Reshaping an antibody against a lytic transglycosylase domain

The target, a lytic transglycosylase domain-containing protein from Pseudomonadota: MDSVRTALGSAIANQAPPVPEFRNTESKLAYLRWLGAMSERLKKKMPELQIRQEFLQAVWYESKRAGLDVTLVMGLIQVESNFRKFAVSSVGARGYMQVMPFWTRVIGDGDPGKLFHMQTNLRFGCVILRHYLDRERGDNFLGLGRYNGSRGRAPYPEAVFAAQRGWRPDDRAVG

The starting antibody Fv, numbered sequentially along each chain: VH: EVKLLESGPGLVQPSQTLSLTCTVSGFSLTSYDVSWVRQPPGKGLEWIAAIYSEGTKEYNSALKSRLSINRDTSKSQVFLKMNSLQTEDTAIYFCTRLESRPGFIYWGPGTMVTVSS VL: DIQMTQSPPSLSASLGDKVTITCQASQDIIKFLAWYQQKPGKAPRQLIRYADELDLGTPSRFSGSGSGRDFSFSISNVASEDIASYYCLQVDEGYTFGAGTKLEIK

Modelled complex:
């Protein structure tokens, strides 16, 4: 937690825009194809193109930065908020990744209003998810349970895995 | 109105099996989690076991080999069994509802269990 | 398993004093800690969740703080109705109560 606290604090203080870097043209083209495909699937839930594209770019950036599978993060966002920026649960969880306000007092500046900012919410959520997956030594089932407070119980991780399948690229389309 | 009420044998002998029942009202066992907490006379609180709304069970690791938690959702009852009783198991046993903001808000009045020969 | 070390085991205070109780977790539990009050012959009552958030109906003279492994609970302006035992509870992995602190008024 101390290393995660330090990393998240540094990441929040550094407000540089997320700019993905690609090793080669193939990787950049794959990203653009992904962006296009996911934009079409997300259109009903986020109809405004600019917002949807910025969201997908931020999800890609924050997932890769945290070493997370982007499809897992998309599945989690679907289960947590159904892609609603201003979602608030009955227990006060906020935004796309339903981050609890107390996290701002653990690893942030204590301002829970910032959890409605897209980039900030995604950064908190991805850093927290990475931490819990590491704590469970890469066991996604147990790590997801920690994320929502139900470690070892099936309903939440299975819902996330089911949602995740809807954001996987079609493997035959690669051909 | 949320209520929990414990019932049990009162006095049991060492080596026997304790059987406790928690009868709940005001909520469904398929929607909320229930837990057992005990307190030896003059001592602190000790969490024992939980049964979650989806049927998953969790036990205090120090007691796990002697414990079994079950329920009958149609009767709104949760059952706790503890094998191989010792005098150190003498305690007030509380049934409590485990909240989604984790913690125990609703408690029964507790039932005293004395393990004595 | 997470162990909780609560100090002190007992306190004696005068009316109007400020008292502080501490809990230390054997591992980082973030803010997954609650504080309970138990009056003699009664079931415990939760006062604080997430280390520092007062539950509904908890008087403002009660407060909590901390994160990680080290947590504190304080009562400002101790009143006669505060005579009770106090427990921390970690809720990060399973459920572990501290050993308790008995508060007495001089």
């Amino acid at each position: 937690m101390d290393s995660v606290r330090t990393a998240l604090g540094s990441a929040i203080a550094n407000q540089a825009p997320p700019v993905p870097e690609f090793r080669n043209t193939e990787s950049k083209l794959a990203y653009l194809r992904w962006l296009g495909a996911m934009s079409e699937r997300l259109k009903k839930k986020m109809p405004e193109l600019q917002i949807r594209q910025e969201f997908l770019q931020a999800v890609w950036y924050e997932s890769k930065r945290a070493g997370l599978d982007v499809t897992l993060v998309m599945g989690l966002i679907q289960v947590e908020s159904n892609f609603r920026k201003f979602a608030v649960s009955s227990v006060g969880a906020r935004g796309y990744m339903q981050v609890m306000p107390f996290w701002t007092r653990v690893i942030g500046d204590g301002d829970p209003g910032k959890l409605f900012h897209m980039q900030t919410n995604l950064r908190f959520g991805c850093v927290i998810l990475r931490h819990y997956l590491d704590r469970e030594r890469g066991d996604n089932f147990l790590g997801l349970g920690r994320y929502n407070g139900s470690r070892g119980r099936a309903p939440y991780p299975e819902a996330v895995f089911a949602a995740q399948r809807g954001w996987r690229p079609d493997d035959r389309a690669v051909g | 109105e949320v209520k929990l009420l414990e019932s049990g044998p009162g006095l049991v002998q060492p080596s026997q099996t304790l059987s406790l029942t928690c009868t709940v009202s005001g909520f469904s066992l398929t929607s909320y989690d229930v837990s057992w907490v005990r307190q030896p006379p003059g001592k602190g609180l000790e969490w024992i076991a939980a049964i979650y709304s989806e049927g998953t069970k969790e036990y205090n690791s120090a007691l796990k080999s002697r414990l079994s938690i079950n329920r009958d959702t149609s009767k709104s009852q949760v059952f706790l069994k503890m094998n191989s009783l010792q005098t150190e198991d003498t305690a007030i046993y509380f049934c409590t509802r485990l909240e989604s903001r984790p913690g125990f808000i609703y408690w029964g009045p507790g039932t005293m269990v004395t393990v004595s020969s | 398993d997470i162990q909780m070390t609560q100090s002190p085991p007992s306190l004696s205070a005068s009316l109007g004093d400020k008292v502080t109780i501490t809990c230390q977790a054997s591992q980082d539990i973030i803010k997954f800690l609650a504080w309970y009050q138990q009056k003699p012959g009664k079931a415990p009552r939760q006062l604080i969740r997430y280390a520092d958030e007062l539950d509904l109906g908890t008087p403002s003279r009660f407060s909590g703080s901390g994160s990680g492994r080290d947590f504190s609970f304080s009562i400002s302006n101790v009143a006669s109705e505060d005579i009770a035992s106090y427990y921390c509870l970690q809720v990060d992995e399973g459920y572990t109560f501290g050993a308790g602190t008995k508060l007495e008024i001089k």

All structures and binding changes here are computed predictions, not measurements.

1. Heavy Arg101 rests on target Val91, and light Tyr50 on target Met100 and Phe102. Would you expect lysine and valine in their respective places to loosen the hold? Yes, the predicted hold loosens. Lys101 adds target Met100, but Val50 keeps only Phe102, perhaps being too short to cover both. The starting design remains the incumbent.

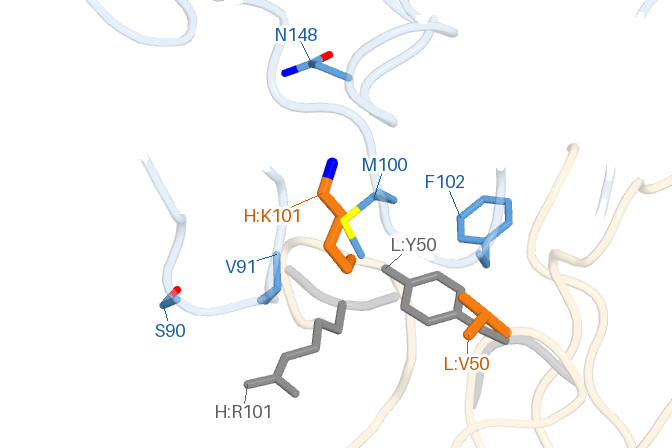
Heavy Arg101 to lysine and light Tyr50 to valine near target Val91, Met100 and Phe102, with old side chains gray, new ones orange and target residues blue. The close-ups each come from a single predicted structure, whose polar contacts are dashed; a bond that most other predictions lack is treated as absent in the text.

2. Heavy Asp33 forms a salt bridge with target Arg153, against which heavy Tyr52 packs. Does a variant with serine in place of Asp33 and leucine in place of Tyr52 qualify as a gain? It doesn't; predicted binding falls sharply. No reliable pose emerges, plausibly because the arginine loses both a countercharge and an aromatic face.

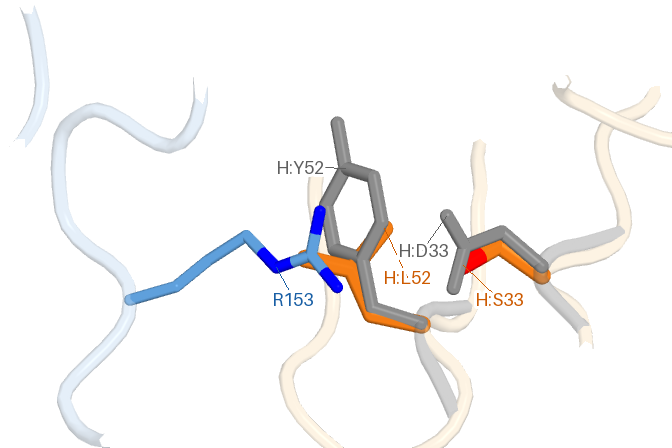
Heavy Asp33 to serine and Tyr52 to leucine, laid onto the incumbent's pose beside target Arg153.

3. Light Lys31 touches target Phe102, Val106 and the like-charged Arg105, while light Glu93 bridges to target Arg135 and Arg146. Do leucine in place of Lys31 and glycine in place of Glu93 help, hurt or do neither? They hurt predicted binding badly. The placement becomes uncertain; losing two salt bridges may outweigh any relief from repulsion.

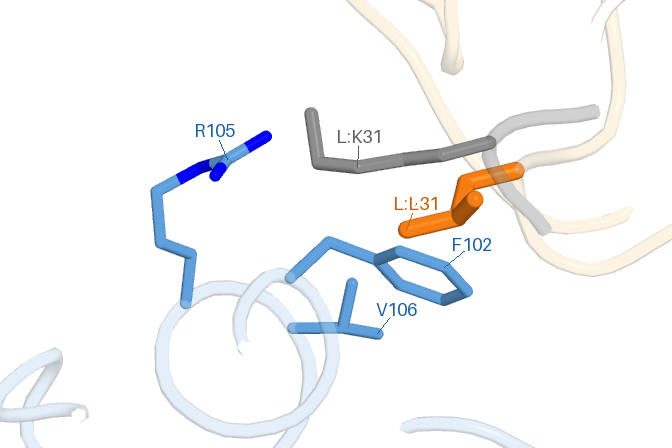
Light Lys31 to leucine near target Phe102, Arg105 and Val106.

4. Light Gln27 grazes target Arg135, and light Ile30 nestles against target Met1, Trp103, Val106 and Tyr132. With asparagine in place of Gln27 and phenylalanine in place of Ile30, is binding more or less avid? Far less avid, the model predicts. Asn27 has no lasting contact, and Phe30 meets target Met1, Phe102 and Trp103. The antibody shifts, gaining polar contacts through heavy Arg101 but losing packing at heavy Thr56 and light Phe32. The ring may be too bulky here.

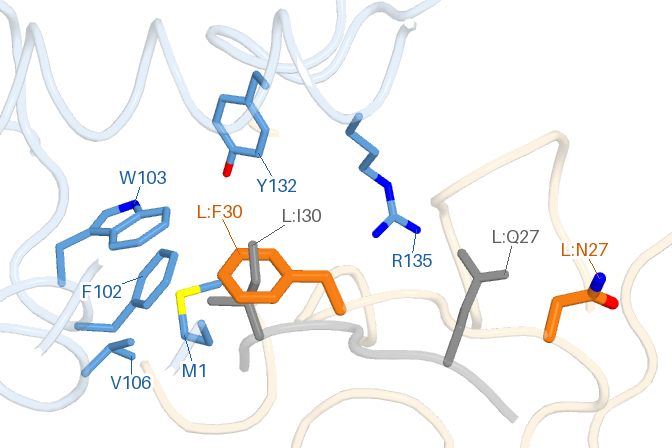
Light Ile30 to phenylalanine and Gln27 to asparagine near target Trp103, Val106, Tyr132 and Arg135.

5. Heavy Asp33 and Tyr52 both hold target Arg153. Is the binder improved by tryptophan in place of Asp33 and serine in place of Tyr52? It appears not; predicted binding is much worse. The model finds no convincing pose, suggesting that a ring at 33 cannot replace the acid and the ring together.

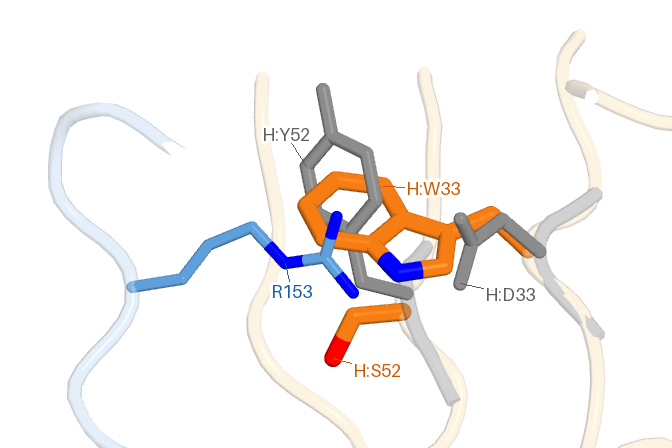
Heavy Asp33 to tryptophan and Tyr52 to serine, laid onto the incumbent's pose beside target Arg153.

6. Heavy Glu58 has no stable target contact, and light Lys31 lies on target Phe102 and Val106, close to Arg105. Would you expect serine in place of Glu58 and methionine in place of Lys31 to loosen the hold? No, the predicted hold tightens, making this the incumbent. Ser58 stays clear, while Met31 keeps the hydrophobic contacts without the charge repulsion, a possible benefit, though neither swap is tested alone. Heavy Arg101 leaves target Val91 for Gly149 and the Arg146 backbone, and light Glu53 loses its bridge to target Arg105.

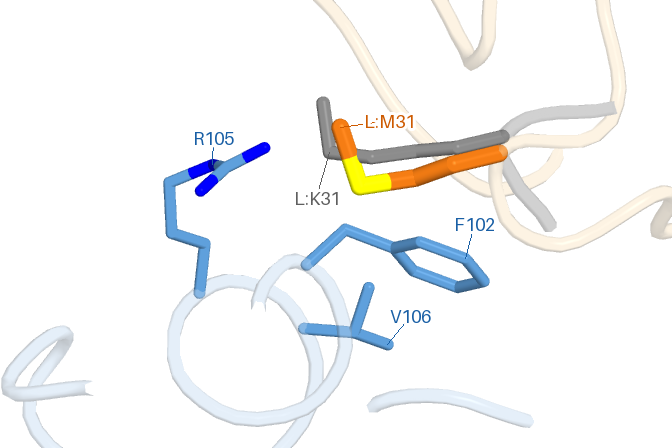
Light Lys31 to methionine near target Phe102, Arg105 and Val106.

7. Light Met31 now covers target Phe102 and Val106, and light Phe32 also touches Phe102. Does leucine in place of Met31, with tyrosine in place of Phe32, count as a gain? It doesn't; predicted binding drops steeply. Both keep their packing, Tyr32 hydrogen-bonds to target Tyr132, and light Glu53 regains its bridge, although heavy Thr56 leaves target Arg153. These contacts hardly explain the drop.

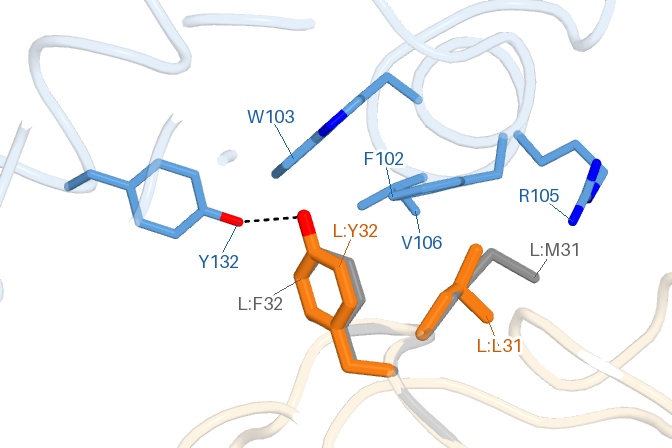
Light Met31 to leucine and Phe32 to tyrosine near target Phe102, Val106 and Tyr132.

8. Light Asp52 pairs with target Arg105, and light Glu93 with target Arg135 and Arg146. How would you rate tryptophan in place of each? Very harmful to predicted binding. No dependable pose remains. Tryptophan can stack on arginine, but probably cannot make up for these salt bridges.

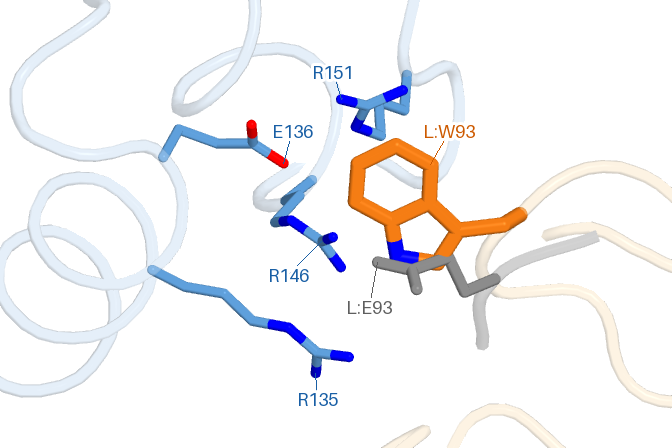
Light Glu93 to tryptophan near target Arg135 and Arg146.

9. Heavy Asp33 and Glu54 both bridge to target Arg153, and Glu54 also touches target Pro155. With phenylalanine in place of Asp33 and aspartate in place of Glu54, does the variant bind more or less avidly than the incumbent? Much less avidly, by prediction. Its pose is unresolved; removing one acid and shortening the other likely leaves Arg153 poorly held.

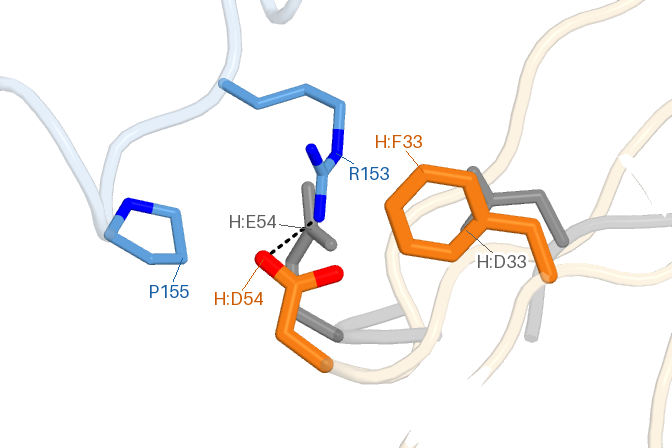
Heavy Asp33 to phenylalanine and Glu54 to aspartate near target Arg153 and Pro155.

10. Heavy Glu54 contacts target Arg153 and Pro155, while heavy Arg101 reaches target Gly149 and the Arg146 backbone. Is the binder improved by aspartate in place of Glu54 and tyrosine in place of Arg101? Apparently not; modelled binding worsens greatly. Asp54 keeps only Pro155, and Tyr101 lies on target Val91 without the backbone hydrogen bond. Light Glu53 recovers its bridge, but heavy Asp33 also loses Arg153, so the missing polar bonds may be responsible.

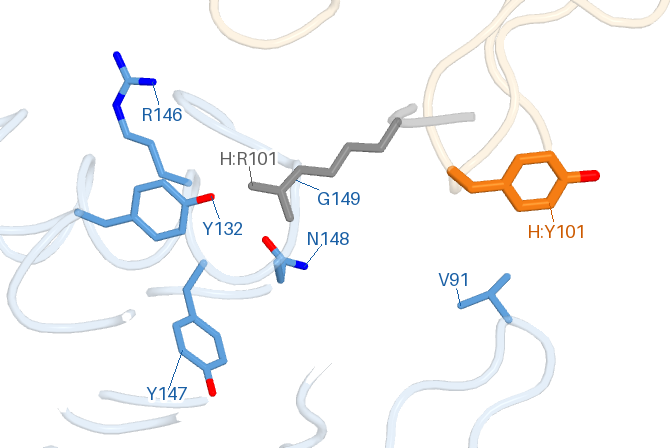
Heavy Arg101 to tyrosine near target Val91, Arg146 and Gly149.

11. Light Asp52 bridges to target Arg105, and light Asp92 to target Arg135. Would you expect serine in place of Asp52 and glutamate in place of Asp92 to loosen the hold? Yes, the predicted hold is far looser. Ser52 only brushes Arg105, though light Glu53 pairs with it, and Glu92 reaches both Arg135 and target Arg146. Asp52 may matter more than these gains, but the contacts leave that open.

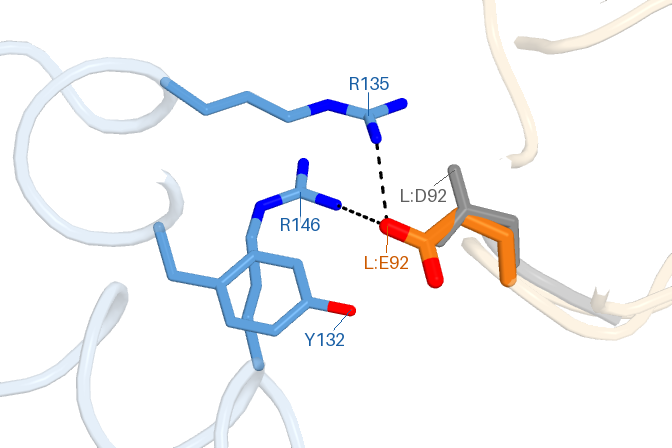
Light Asp92 to glutamate near target Arg135 and Arg146.

12. Heavy Tyr52 lies against target Arg153, and light Gln27 skims target Arg135. Does lysine in place of Tyr52, with glutamate in place of Gln27, qualify as an improvement? It doesn't; computed binding plunges. The model cannot settle the complex, perhaps because lysine trades the ring for a positive charge beside an arginine.

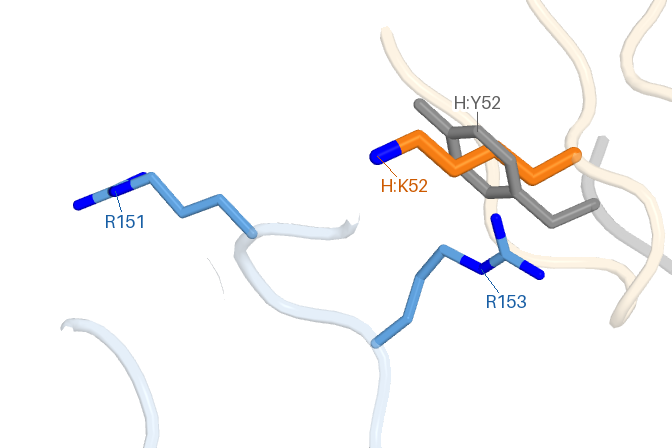
Heavy Tyr52 to lysine near target Arg151 and Arg153.

13. Heavy Ser53 scarcely meets target Arg153, while light Ile30 packs against target Trp103, Val106 and Tyr132. Do tryptophan in place of Ser53 and phenylalanine in place of Ile30 help or hurt? They hurt predicted binding severely. No trustworthy pose results, and either large ring could be crowding the interface.

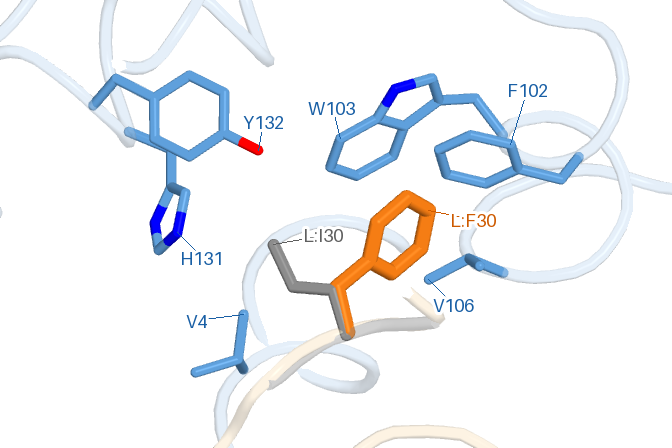
Light Ile30 to phenylalanine, laid onto the incumbent's pose near target Trp103, Val106 and Tyr132.

14. Heavy Ser53 sits at the edge of target Arg153, and heavy Glu54 engages both it and target Pro155. Is binding more or less avid with threonine in place of Ser53 and aspartate in place of Glu54? Far less avid in the model. Thr53 still grazes Arg153, and Asp54 keeps the bridge and Pro155, but neither Asp54 nor heavy Thr56 packs on the arginine. Light Glu53 regains its bridge. Glutamate's extra length may help enclose Arg153.

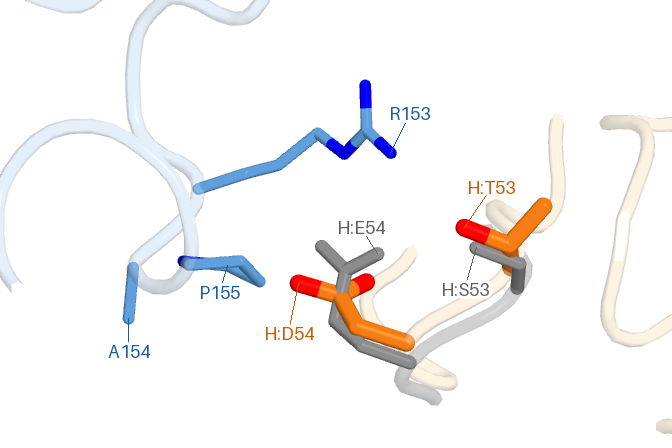
Heavy Ser53 to threonine and Glu54 to aspartate near target Arg153 and Pro155.

15. Heavy Tyr52 supports target Arg153, whereas heavy Ser100 has no persistent contact. Is the binder improved by serine in place of Tyr52 and arginine in place of Ser100? It seems not; predicted binding is far weaker. The pose is uncertain, as with every replacement of Tyr52, hinting that its ring matters.

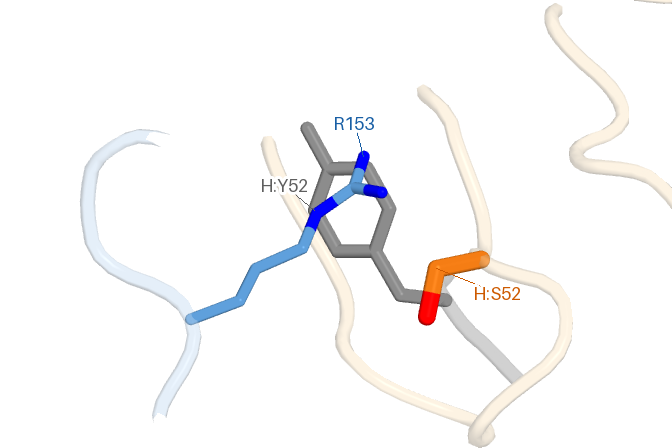
Heavy Tyr52 to serine beside target Arg153.

16. Heavy Glu54 meets target Arg153 and Pro155, and light Tyr50 covers target Met100 and Phe102. Would you expect methionine in place of Glu54 and phenylalanine in place of Tyr50 to loosen the hold? Yes, greatly, by prediction. No credible pose appears. The lost charge seems a likelier cause than the lost hydroxyl, though the two are not separated.

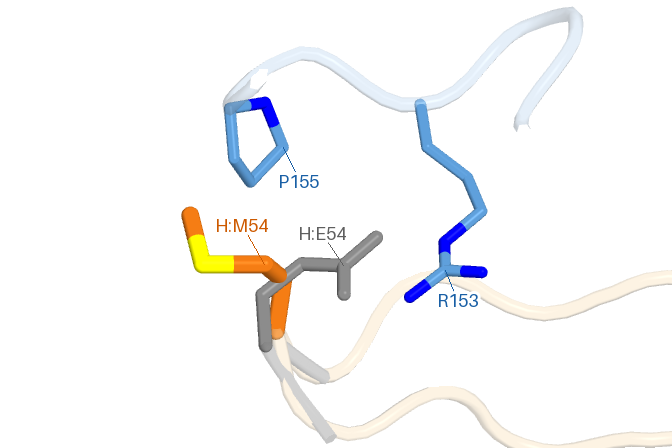
Heavy Glu54 to methionine, laid onto the incumbent's pose near target Arg153 and Pro155.

17. Neither heavy Tyr32 nor heavy Pro102 keeps contact with the target. Does asparagine in place of Tyr32, with glutamine in place of Pro102, qualify as a gain? It qualifies; predicted binding rises, and this becomes the incumbent. Asn32 stays clear and Gln102 just grazes target Val91, which explains little. Removing proline might let the loop settle differently.

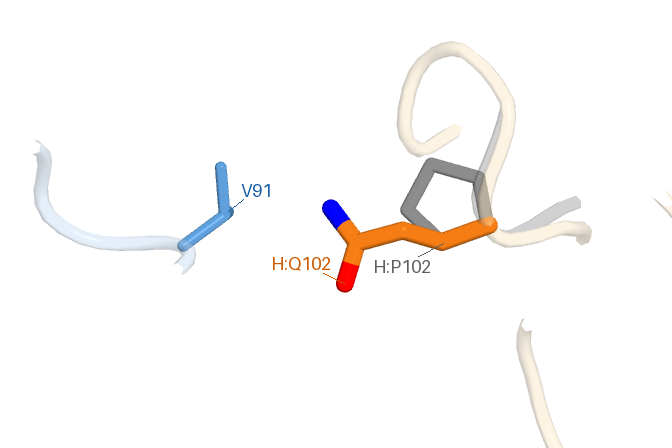
Heavy Pro102 to glutamine near target Val91.

The best design carries heavy Asn32, Ser58 and Gln102 and light Met31, and is predicted to bind far better than the start: VH: EVKLLESGPGLVQPSQTLSLTCTVSGFSLTSNDVSWVRQPPGKGLEWIAAIYSEGTKSYNSALKSRLSINRDTSKSQVFLKMNSLQTEDTAIYFCTRLESRQGFIYWGPGTMVTVSS VL: DIQMTQSPPSLSASLGDKVTITCQASQDIIMFLAWYQQKPGKAPRQLIRYADELDLGTPSRFSGSGSGRDFSFSISNVASEDIASYYCLQVDEGYTFGAGTKLEIK

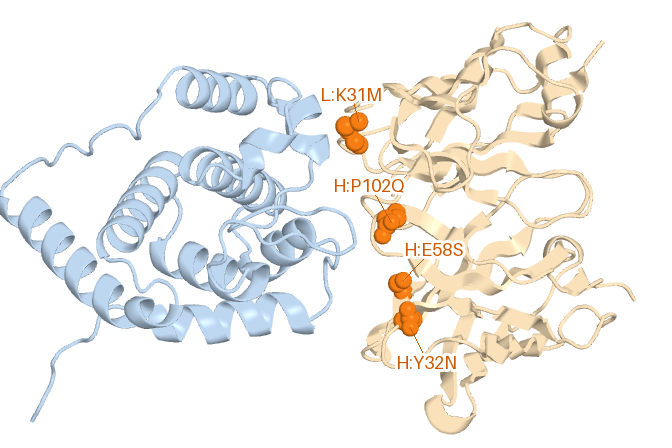
The final complex, with the target pale blue, the binder pale orange and the changed side chains as orange spheres.

What does this target want? The predictions favor acids facing its arginines: heavy Asp33 and Glu54 at target Arg153, light Asp52 and Glu53 at target Arg105, light Asp92 at target Arg135, and light Glu93 at both Arg135 and Arg146. Heavy Tyr52 and Thr56 add packing around Arg153.

For the target's hydrophobic patch of Met100, Phe102, Trp103, Val106 and Tyr132, they favor branched light Ile30, flexible and uncharged light Met31, and aromatic light Phe32 and Tyr50. In the final model, heavy Ser100 and Arg101 donate or accept hydrogen bonds at the backbone of target Gly149 and Tyr147, respectively.

The predictions argue against removing the tested acids, shortening heavy Glu54, replacing heavy Tyr52, or putting phenylalanine at light 30 or leucine at light 31. Because the swaps come in pairs, each single-position preference remains an inference.